# Flagellar protein FliS and an antibody Fv: mutations at the interface

The target was the flagellar protein FliS from Bacteria, and the binder was an antibody Fv, numbered sequentially along each chain.

Target sequence: MQNYTTLNNRRPNMNPYLVKDILEATQQQLVIKLYDLAIVSCKKHELRKTNNAIQALIDALNFEEENASQIATGLFKLYKYCQDQMRNSNYPIVVRILSELRESWVSVFNNN

Starting design: VH: QVQLQQPGAELVKPGASVKLSCKASGYTFTSYSIHWVKQRPGRGLEWIGRIYAGSGSTAYNEKFKSKATLQVDKPSSTAYMQLSSLTSEDSAVYYCARRPSPSNPALAYWGQGTTLTVSS VL: QAVVTQESALTTSPGETVTLTCRSSTGAVTDDNFPNWVQEKPDHLFTGLIGGTSKRLPGVPARFSGSLIGDKAALTITGGQTEDEAIYFCALVYNGVRVFGGGTKLTVL

A model of the two together, with the target as the first chain:
């Protein structure tokens, strides 16, 4: 059984030099929009909308490049944890995790 | 129409090396890894490793690190696996395979396999 | 080293539902093991069926479904057909290393 504290030690280190291997530029805008959709729907307690938005984030992961695969694995674990927390009605932790990840992506995109 | 084309057979002597090929077509070669899998009768399937065609980055099953070397040739869209110091234990069918998408861990598309026979 | 275990053989009949299982020696199978299923038909014809636990790959008939059941990954064939006679392998990923099960030979009589 994992909780956020255990998963927080597995938070991926988002490196600007690896962003190009993970996402194309047009996908960067899509990723931010998916986070915003998931966060807004989570605040409204909308399980299906939130988990569908998170699933789209999962489906956008790229595991092909070794260094990106490590980051993608960390994101996958956090996304799956969020989907599980939604099923347990633990909305504040999901909002916090997704907001922190969103901020990390925005920081990476601004430093490219 | 993803296709992975492999030669049907290779016959080699113990102690030699062999370089098995996997020619890809029907997709953007540099966007995917090519995985290599060994099949022996009664022994099932063993994952050997993979090479990302975009960068040449590799990952290996520890069992095969000293046996196999993975390479790609981007202009020909061809992946290679070199097997060294061959013994009878290396006689097997060797497959190359590719994921359906970068985010899906399955091996969806498979070559027909190359039957490697190591015999004196 | 992790060992992935499957039933060695199962028999079913056309129209019946059969479930194949995939067990890990390291503990319960989770989504983090990226359970996936491939089908081998005669003449070394391998086709991917299921990836990421339950995601059916393009072109795979709807009668194939993947899931987690208890501590195992499962492949369920609902309303099996004679052409489903094949060997089915599951694979689990451990720290980037893919480990195949021994395969289940499914006979459809």
């Amino acid at each position: 059984m994992q909780n956020y504290t255990t998963l927080n030690n597995r938070r991926p280190n988002m490196n600007p030099y690896l962003v190009k291997d993970i996402l194309e530029a047009t996908q960067q805008q899509l990723v931010i929009k998916l986070y915003d959709l998931a966060i807004v729907s989570c605040k409204k307690h909308e399980l299906r909308k939130t988990n569908n938005a998170i699933q789209a984030l999962i489906d956008a992961l790229n595991f092909e490049e070794e260094n990106a695969s490590q980051i993608a694995t960390g994101l996958f674990k956090l996304y799956k944890y969020c989907q599980d927390q939604m099923r347990n009605s633990n909305y504040p932790i999901v909002v916090r995790i997704l907001s922190e990840l969103r901020e990390s992506w925005v920081s990476v995109f601004n430093n490219n | 129409q993803v296709q992975l084309q492999q030669p049907g057979a290779e016959l080699v002597k113990p102690g030699a090396s062999v370089k098995l090929s996997c020619k890809a077509s029907g997709y953007t070669f540099t966007s995917y890894s090519i995985h290599w899998v060994k099949q022996r009768p009664g022994r099932g399937l063993e994952w050997i490793g993979r090479i990302y065609a975009g960068s040449g980055s590799t990952a290996y099953n520890e069992k095969f690190k000293s046996k196999a070397t993975l390479q790609v040739d981007k202009p020909s869209s061809t992946a290679y696996m070199q097997l060294s110091s061959l013994t009878s234990e290396d006689s097997a069918v060797y497959y190359c395979a590719r994921r359906p998408s970068p985010s899906n861990p399955a091996l969806a598309y498979w070559g027909q396999g190359t039957t490697l026979t190591v015999s004196s | 080293q992790a060992v992935v275990t499957q039933e060695s053989a199962l028999t079913t009949s056309p129209g019946e539902t059969v479930t194949l299982t995939c067990r890990s020696s390291t503990g319960a199978v989770t989504d983090d093991n990226f359970p996936n299923w491939v089908q081998e038909k005669p003449d070394h014809l391998f086709t991917g069926l299921i990836g990421g636990t339950s995601k059916r790959l393009p072109g795979v008939p709807a009668r194939f479904s993947g899931s987690l059941i208890g501590d195992k990954a499962a492949l369920t064939i609902t309303g099996g057909q004679t052409e489903d006679e094949a060997i089915y392998f599951c694979a689990l990923v451990y720290n980037g290393v893919r480990v195949f099960g021994g395969g289940t030979k499914l006979t459809v009589l």

Every structure and every statement about binding here was computed; nothing was tested in the laboratory.

## Trial 1: heavy-chain S103→G

S103 sits in CDR-H3. In the template its side chain hydrogen-bonded to the backbone of target D59, and it also lay against that residue. Predicted affinity class for S103→G: severely compromised. G103 could not be placed reliably in the model, so its contacts are unknown. Glycine has no side chain to replace the serine hydroxyl, which probably cost the hydrogen bond to D59. The template was kept.

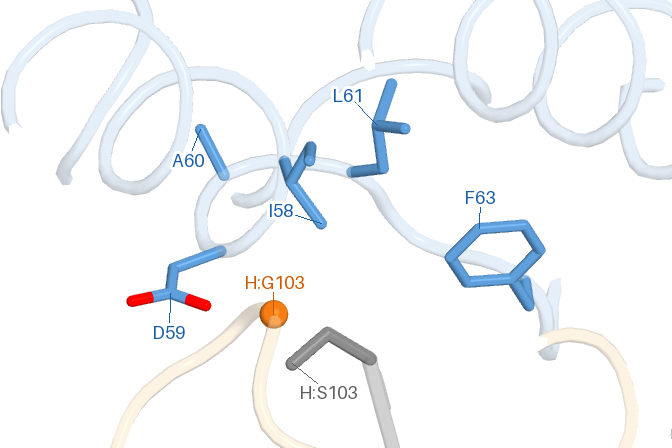
Close-up of heavy-chain S103→G with target residues I58, D59, A60, L61 and F63 (old side chain gray, new one orange, target blue). These views use one predicted model apiece and draw its polar contacts as dashes; the description keeps to bonds found in a majority of the models.

## Trial 2: heavy-chain Y52→L

Y52, in CDR-H2, rested against two acidic target residues, E64 and E65. With Y52→L, the predicted association of this binder with the target seemed to deteriorate. The model gave no dependable position for L52. Leucine is greasy and lacks tyrosine's aromatic ring and polar hydroxyl, so it was probably a poorer partner for a pair of glutamates. The template stayed unchanged.

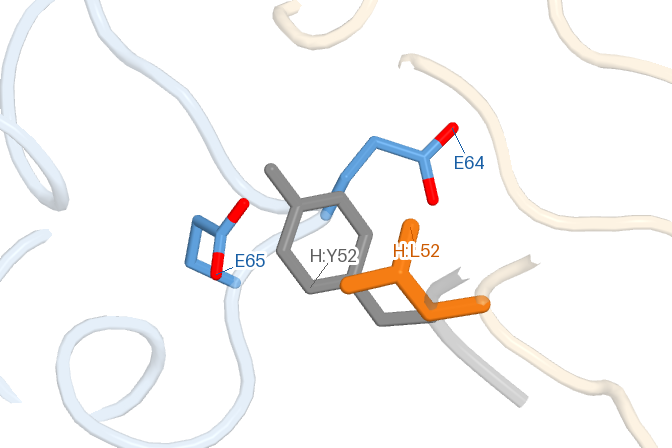
Close-up of heavy-chain Y52→L with target residues E64 and E65.

## Trial 3: light-chain D32→M

D32 belongs to CDR-L1 and lay against target K77, without a recorded salt bridge. Predicted binding after D32→M was stronger. M32 kept the contact with K77 and added one with F76. A likely reason is that methionine's hydrophobic side chain suits an aromatic neighbor better than a charged aspartate does. This mutation was carried forward into the template.

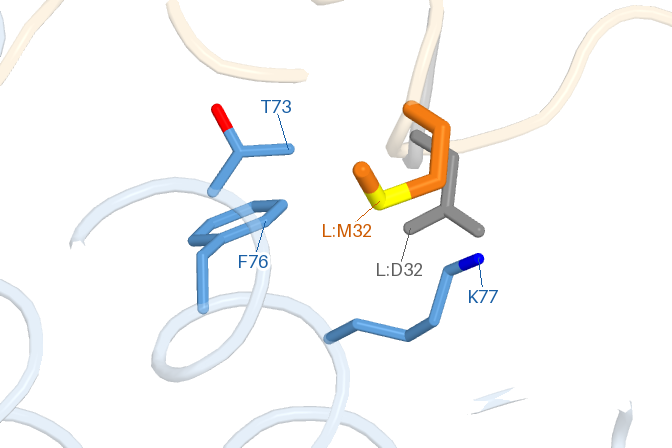
Close-up of light-chain D32→M with target residues T73, F76 and K77.

## Trial 4: heavy-chain S57→D

S57, in CDR-H2, made a hydrogen bond to target E66. Here S57→D lowered predicted binding sharply. D57 had no trustworthy placement, so its contacts cannot be described. Aspartate puts a negative charge where the target is already acidic, and repulsion from E66 and nearby E65 is the probable cause. The template was retained.

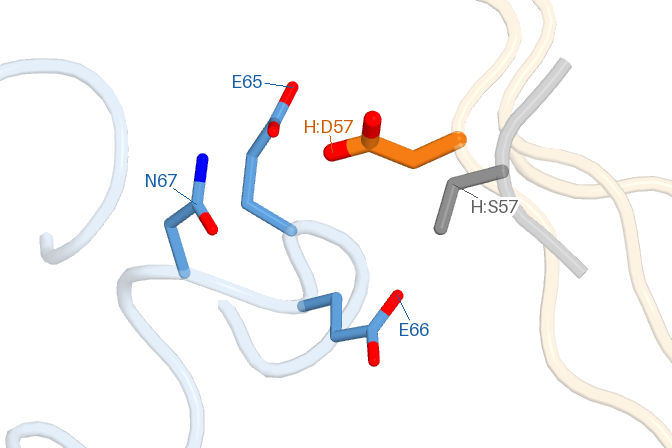
Close-up of heavy-chain S57→D with target residues E65, E66 and N67.

## Trial 5: heavy-chain R99→N

R99, in CDR-H3, lay against target F63. Our model suggested that R99→N hinders recognition of the target. N99 left F63 and only grazed E64. Around it, heavy-chain R50 gained a salt bridge with E64 and a hydrogen bond to that residue's backbone, and S55 gained a hydrogen bond to E65. Against this, the backbone hydrogen bond from S33 to E64, the bond from S57 to E66 and the contact of P102 with E64 all disappeared. With gains and losses this mixed, the contacts do not settle the cause. The mutation was not adopted.

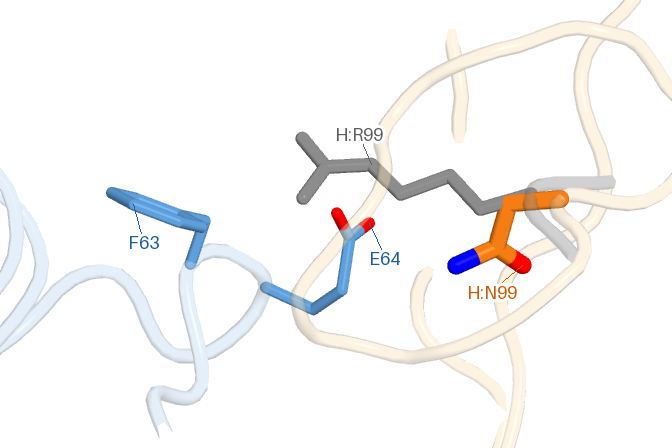
Close-up of heavy-chain R99→N with target residues F63 and E64.

## Trial 6: heavy-chain S33→N

S33, in CDR-H1, hydrogen-bonded to target E64 through both its backbone and its side chain. Predicted affinity class for S33→N: essentially unaltered. N33 preserved those bonds, added one to the backbone of E64 and lay against the same residue. Both side chains are small to medium in size, polar and able to hydrogen-bond, which may be why the exchange was neutral; the extra contacts brought no visible gain. The template kept its serine.

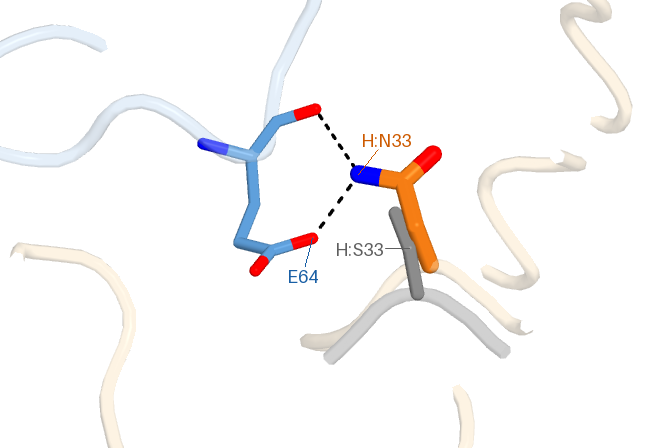
Close-up of heavy-chain S33→N with target residue E64.

## Trial 7: heavy-chain P105→M

P105, in CDR-H3, had no steady contact with the target. With P105→M, the predicted association of the binder with the target seemed to improve. M105 now lay against F63. Methionine is long and hydrophobic, so it probably gained by covering an aromatic residue that proline had left untouched. The mutation entered the template.

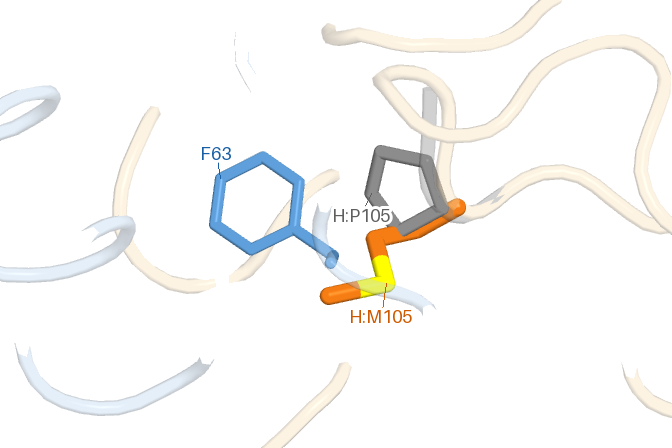
Close-up of heavy-chain P105→M with target residue F63.

## Trial 8: heavy-chain A106→G

A106, next to M105 in CDR-H3, made no steady contact with the target. Predicted binding after A106→G was about the same. G106 made no steady contact either, which fits the neutral result: the methyl group that was removed had not been touching the target. The template was left as it was.

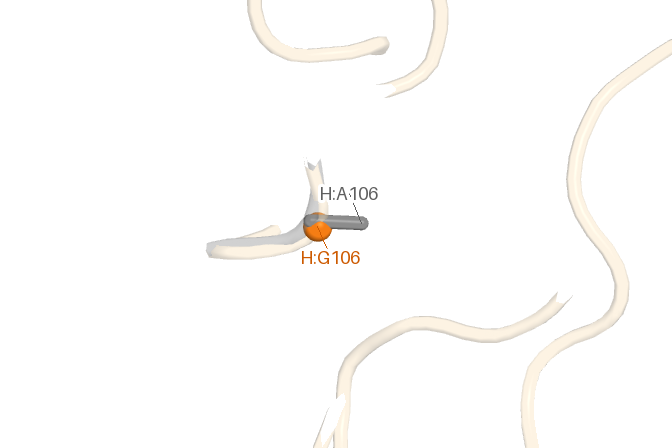
Close-up of heavy-chain A106→G, with no target residue close enough to be drawn.

## Trial 9: heavy-chain R50→K + Y52→R

Both residues are in CDR-H2. R50 formed a salt bridge with target E66, while Y52 rested against E64 and E65. Here R50→K + Y52→R lowered predicted binding. K50 barely reached E66, whereas R52 formed a salt bridge with E65 but lost its contact with E64. The new ion pair apparently did not make up for what was lost, though the trial cannot say which mutation did the harm. Neither was kept.

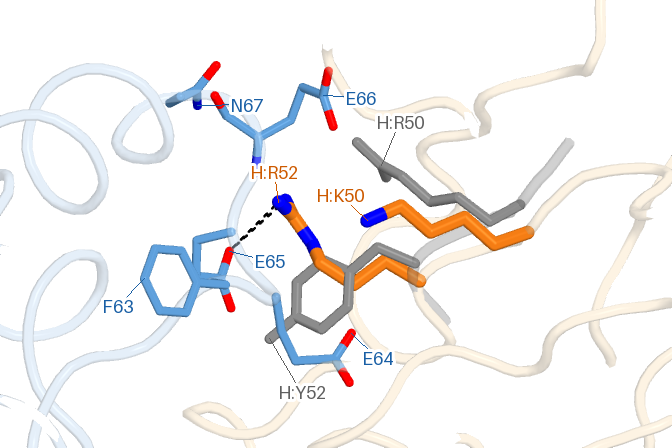
Close-up of heavy-chain Y52→R + R50→K with target residues F63, E64, E65, E66 and N67.

## Trial 10: heavy-chain S33→N

This mutation was tried again, now in a template carrying M105. S33 still hydrogen-bonded to E64 through its backbone and side chain. Our model suggested that S33→N does not noticeably affect recognition of the target. As before, N33 kept those bonds, gained one to the backbone of E64 and lay against that residue. One small polar group again seems to have stood in for another. Serine remained in the template.

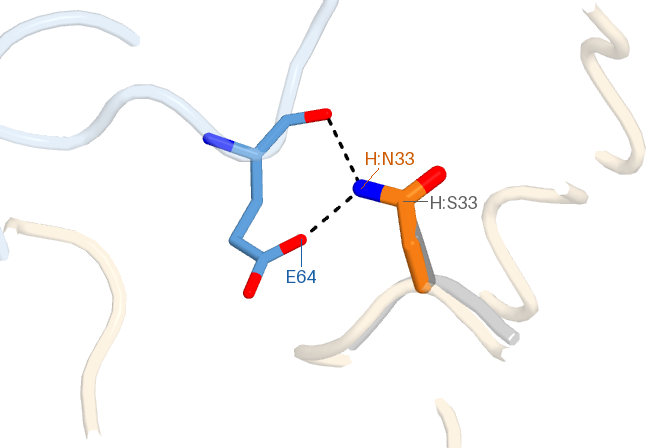
Close-up of heavy-chain S33→N, in the later template, with target residue E64.

## Trial 11: heavy-chain P102→A

P102, in CDR-H3, lay against target N62 and E64 and shared a backbone-to-backbone hydrogen bond with F63. Predicted affinity class for P102→A: compromised. A102 kept the bond with F63 and the contact with N62, and it gained contact with E24, including a hydrogen bond from its backbone. It lost E64, however. Alanine is smaller than proline and may have filled this spot less well. The template was unchanged.

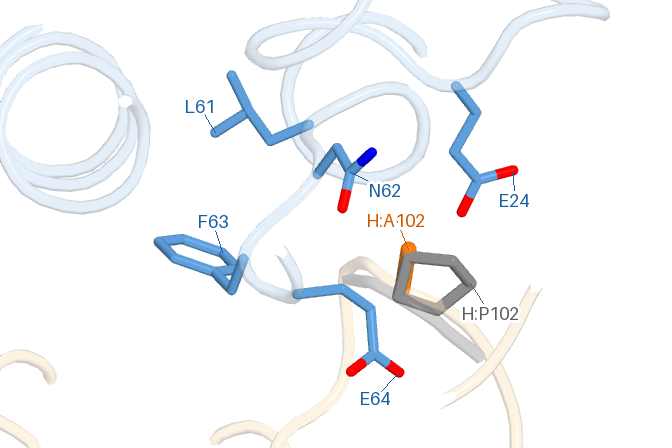
Close-up of heavy-chain P102→A with target residues E24, L61, N62, F63 and E64.

## Trial 12: heavy-chain S103→W

S103 hydrogen-bonded to the backbone of D59, lay against D59 and L61, and shared a backbone-to-backbone hydrogen bond with L61. With S103→W, the predicted association of the binder with the target seemed to deteriorate badly. The position of W103 was too uncertain to interpret. Tryptophan is far bulkier than serine and probably did not fit where the small side chain had sat close to the target. Serine was retained.

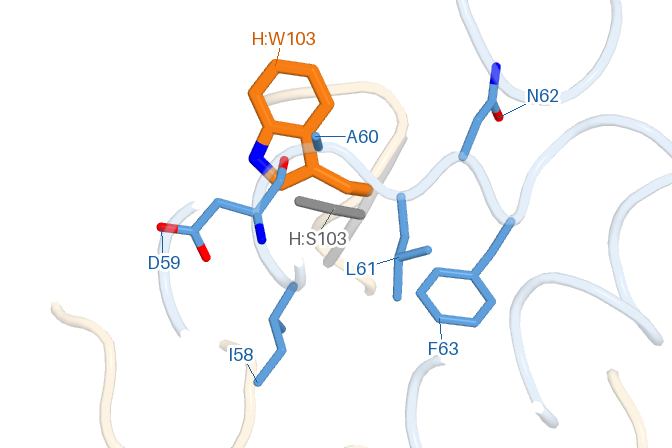
Close-up of heavy-chain S103→W with target residues I58, D59, A60, L61, N62 and F63.

## Trial 13: heavy-chain Y52→R + M105→I

Y52 rested against E64 and E65, and M105 against F63. Predicted binding after Y52→R + M105→I was much weaker. Neither new residue could be placed with confidence. The loss of tyrosine's aromatic ring may have contributed, but the two mutations came together and their effects cannot be separated. The template kept both original residues.

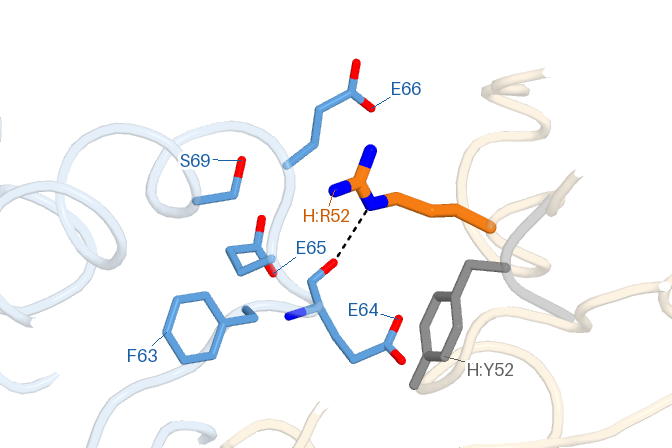
Close-up of heavy-chain Y52→R with target residues F63, E64, E65, E66 and S69.

## Trial 14: heavy-chain S31→K + R99→A

S31, in CDR-H1, only brushed target E64. R99, in CDR-H3, lay against E64 and formed a salt bridge with it. Here S31→K + R99→A raised predicted binding. K31 and A99 each made only slight contact with E64. Elsewhere, the side chain of S33 gained a hydrogen bond to the backbone of E64, and R50 gained bonds to the backbones of F63 and E64, while light-chain K55 lost its salt bridge with D59. The positive charge of K31 near acidic E64 may have helped, but the contacts do not prove it, and neither mutation was tested alone. Both were carried forward.

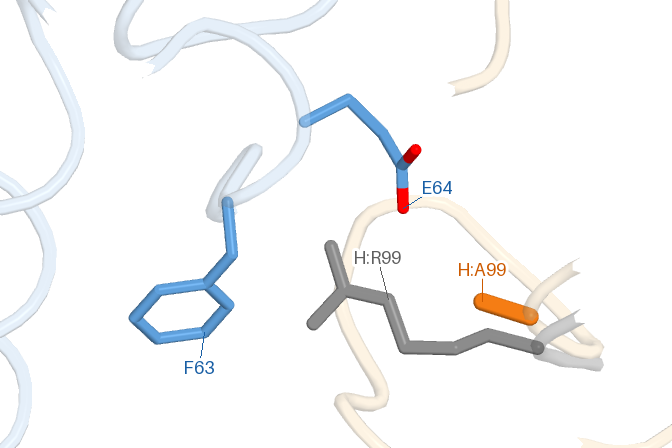
Close-up of heavy-chain R99→A with target residues F63 and E64.

## Overall best design

The best design was the template after trial 14, with light-chain D32→M and heavy-chain P105→M, S31→K and R99→A. It was predicted to bind far better than the starting design, although confidence in its modelled interface was only moderate and whether it truly binds is unknown.

Final design: VH: QVQLQQPGAELVKPGASVKLSCKASGYTFTKYSIHWVKQRPGRGLEWIGRIYAGSGSTAYNEKFKSKATLQVDKPSSTAYMQLSSLTSEDSAVYYCARAPSPSNMALAYWGQGTTLTVSS VL: QAVVTQESALTTSPGETVTLTCRSSTGAVTDMNFPNWVQEKPDHLFTGLIGGTSKRLPGVPARFSGSLIGDKAALTITGGQTEDEAIYFCALVYNGVRVFGGGTKLTVL

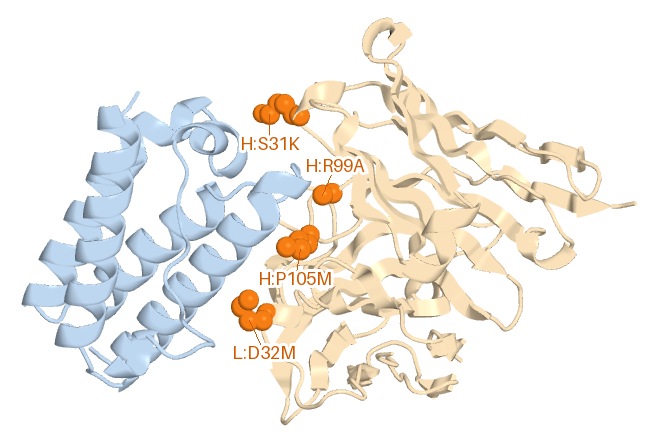
The whole final complex, with the target pale blue, the binder pale orange and the side chains that differ from the start shown as orange spheres.

## What this target wants from a binder

The predictions favor a binder that treats the target as a patchwork of acidic, aromatic and basic surface.

Facing the acidic stretch E64 to E66, heavy-chain position 33 needs a small polar side chain, and serine and asparagine served equally well. Position 57 should be polar but not negatively charged. Position 52 favors tyrosine: leucine did worse, and arginine did worse in both pairings, even when it formed a salt bridge. Arginine at position 50 bonds well in the final model, but its replacement by lysine was tested only alongside a change at 52.

In CDR-H3, position 103 calls for serine, since both glycine and tryptophan were predicted to be much worse. Proline was preferred to alanine at 102. Position 99 remains open: asparagine did worse, while alanine was part of an improved pair.

The aromatic residues F63 and F76 reward hydrophobic reach, as methionine showed at heavy-chain 105 and light-chain 32. Light-chain F34 touches both in the final model, and light-chain D31 forms a salt bridge with K80, but neither position was varied.

The main things to avoid are added negative charge beside the glutamates, a missing or oversized side chain at 103, and the assumption that a new salt bridge will make up for a lost aromatic contact.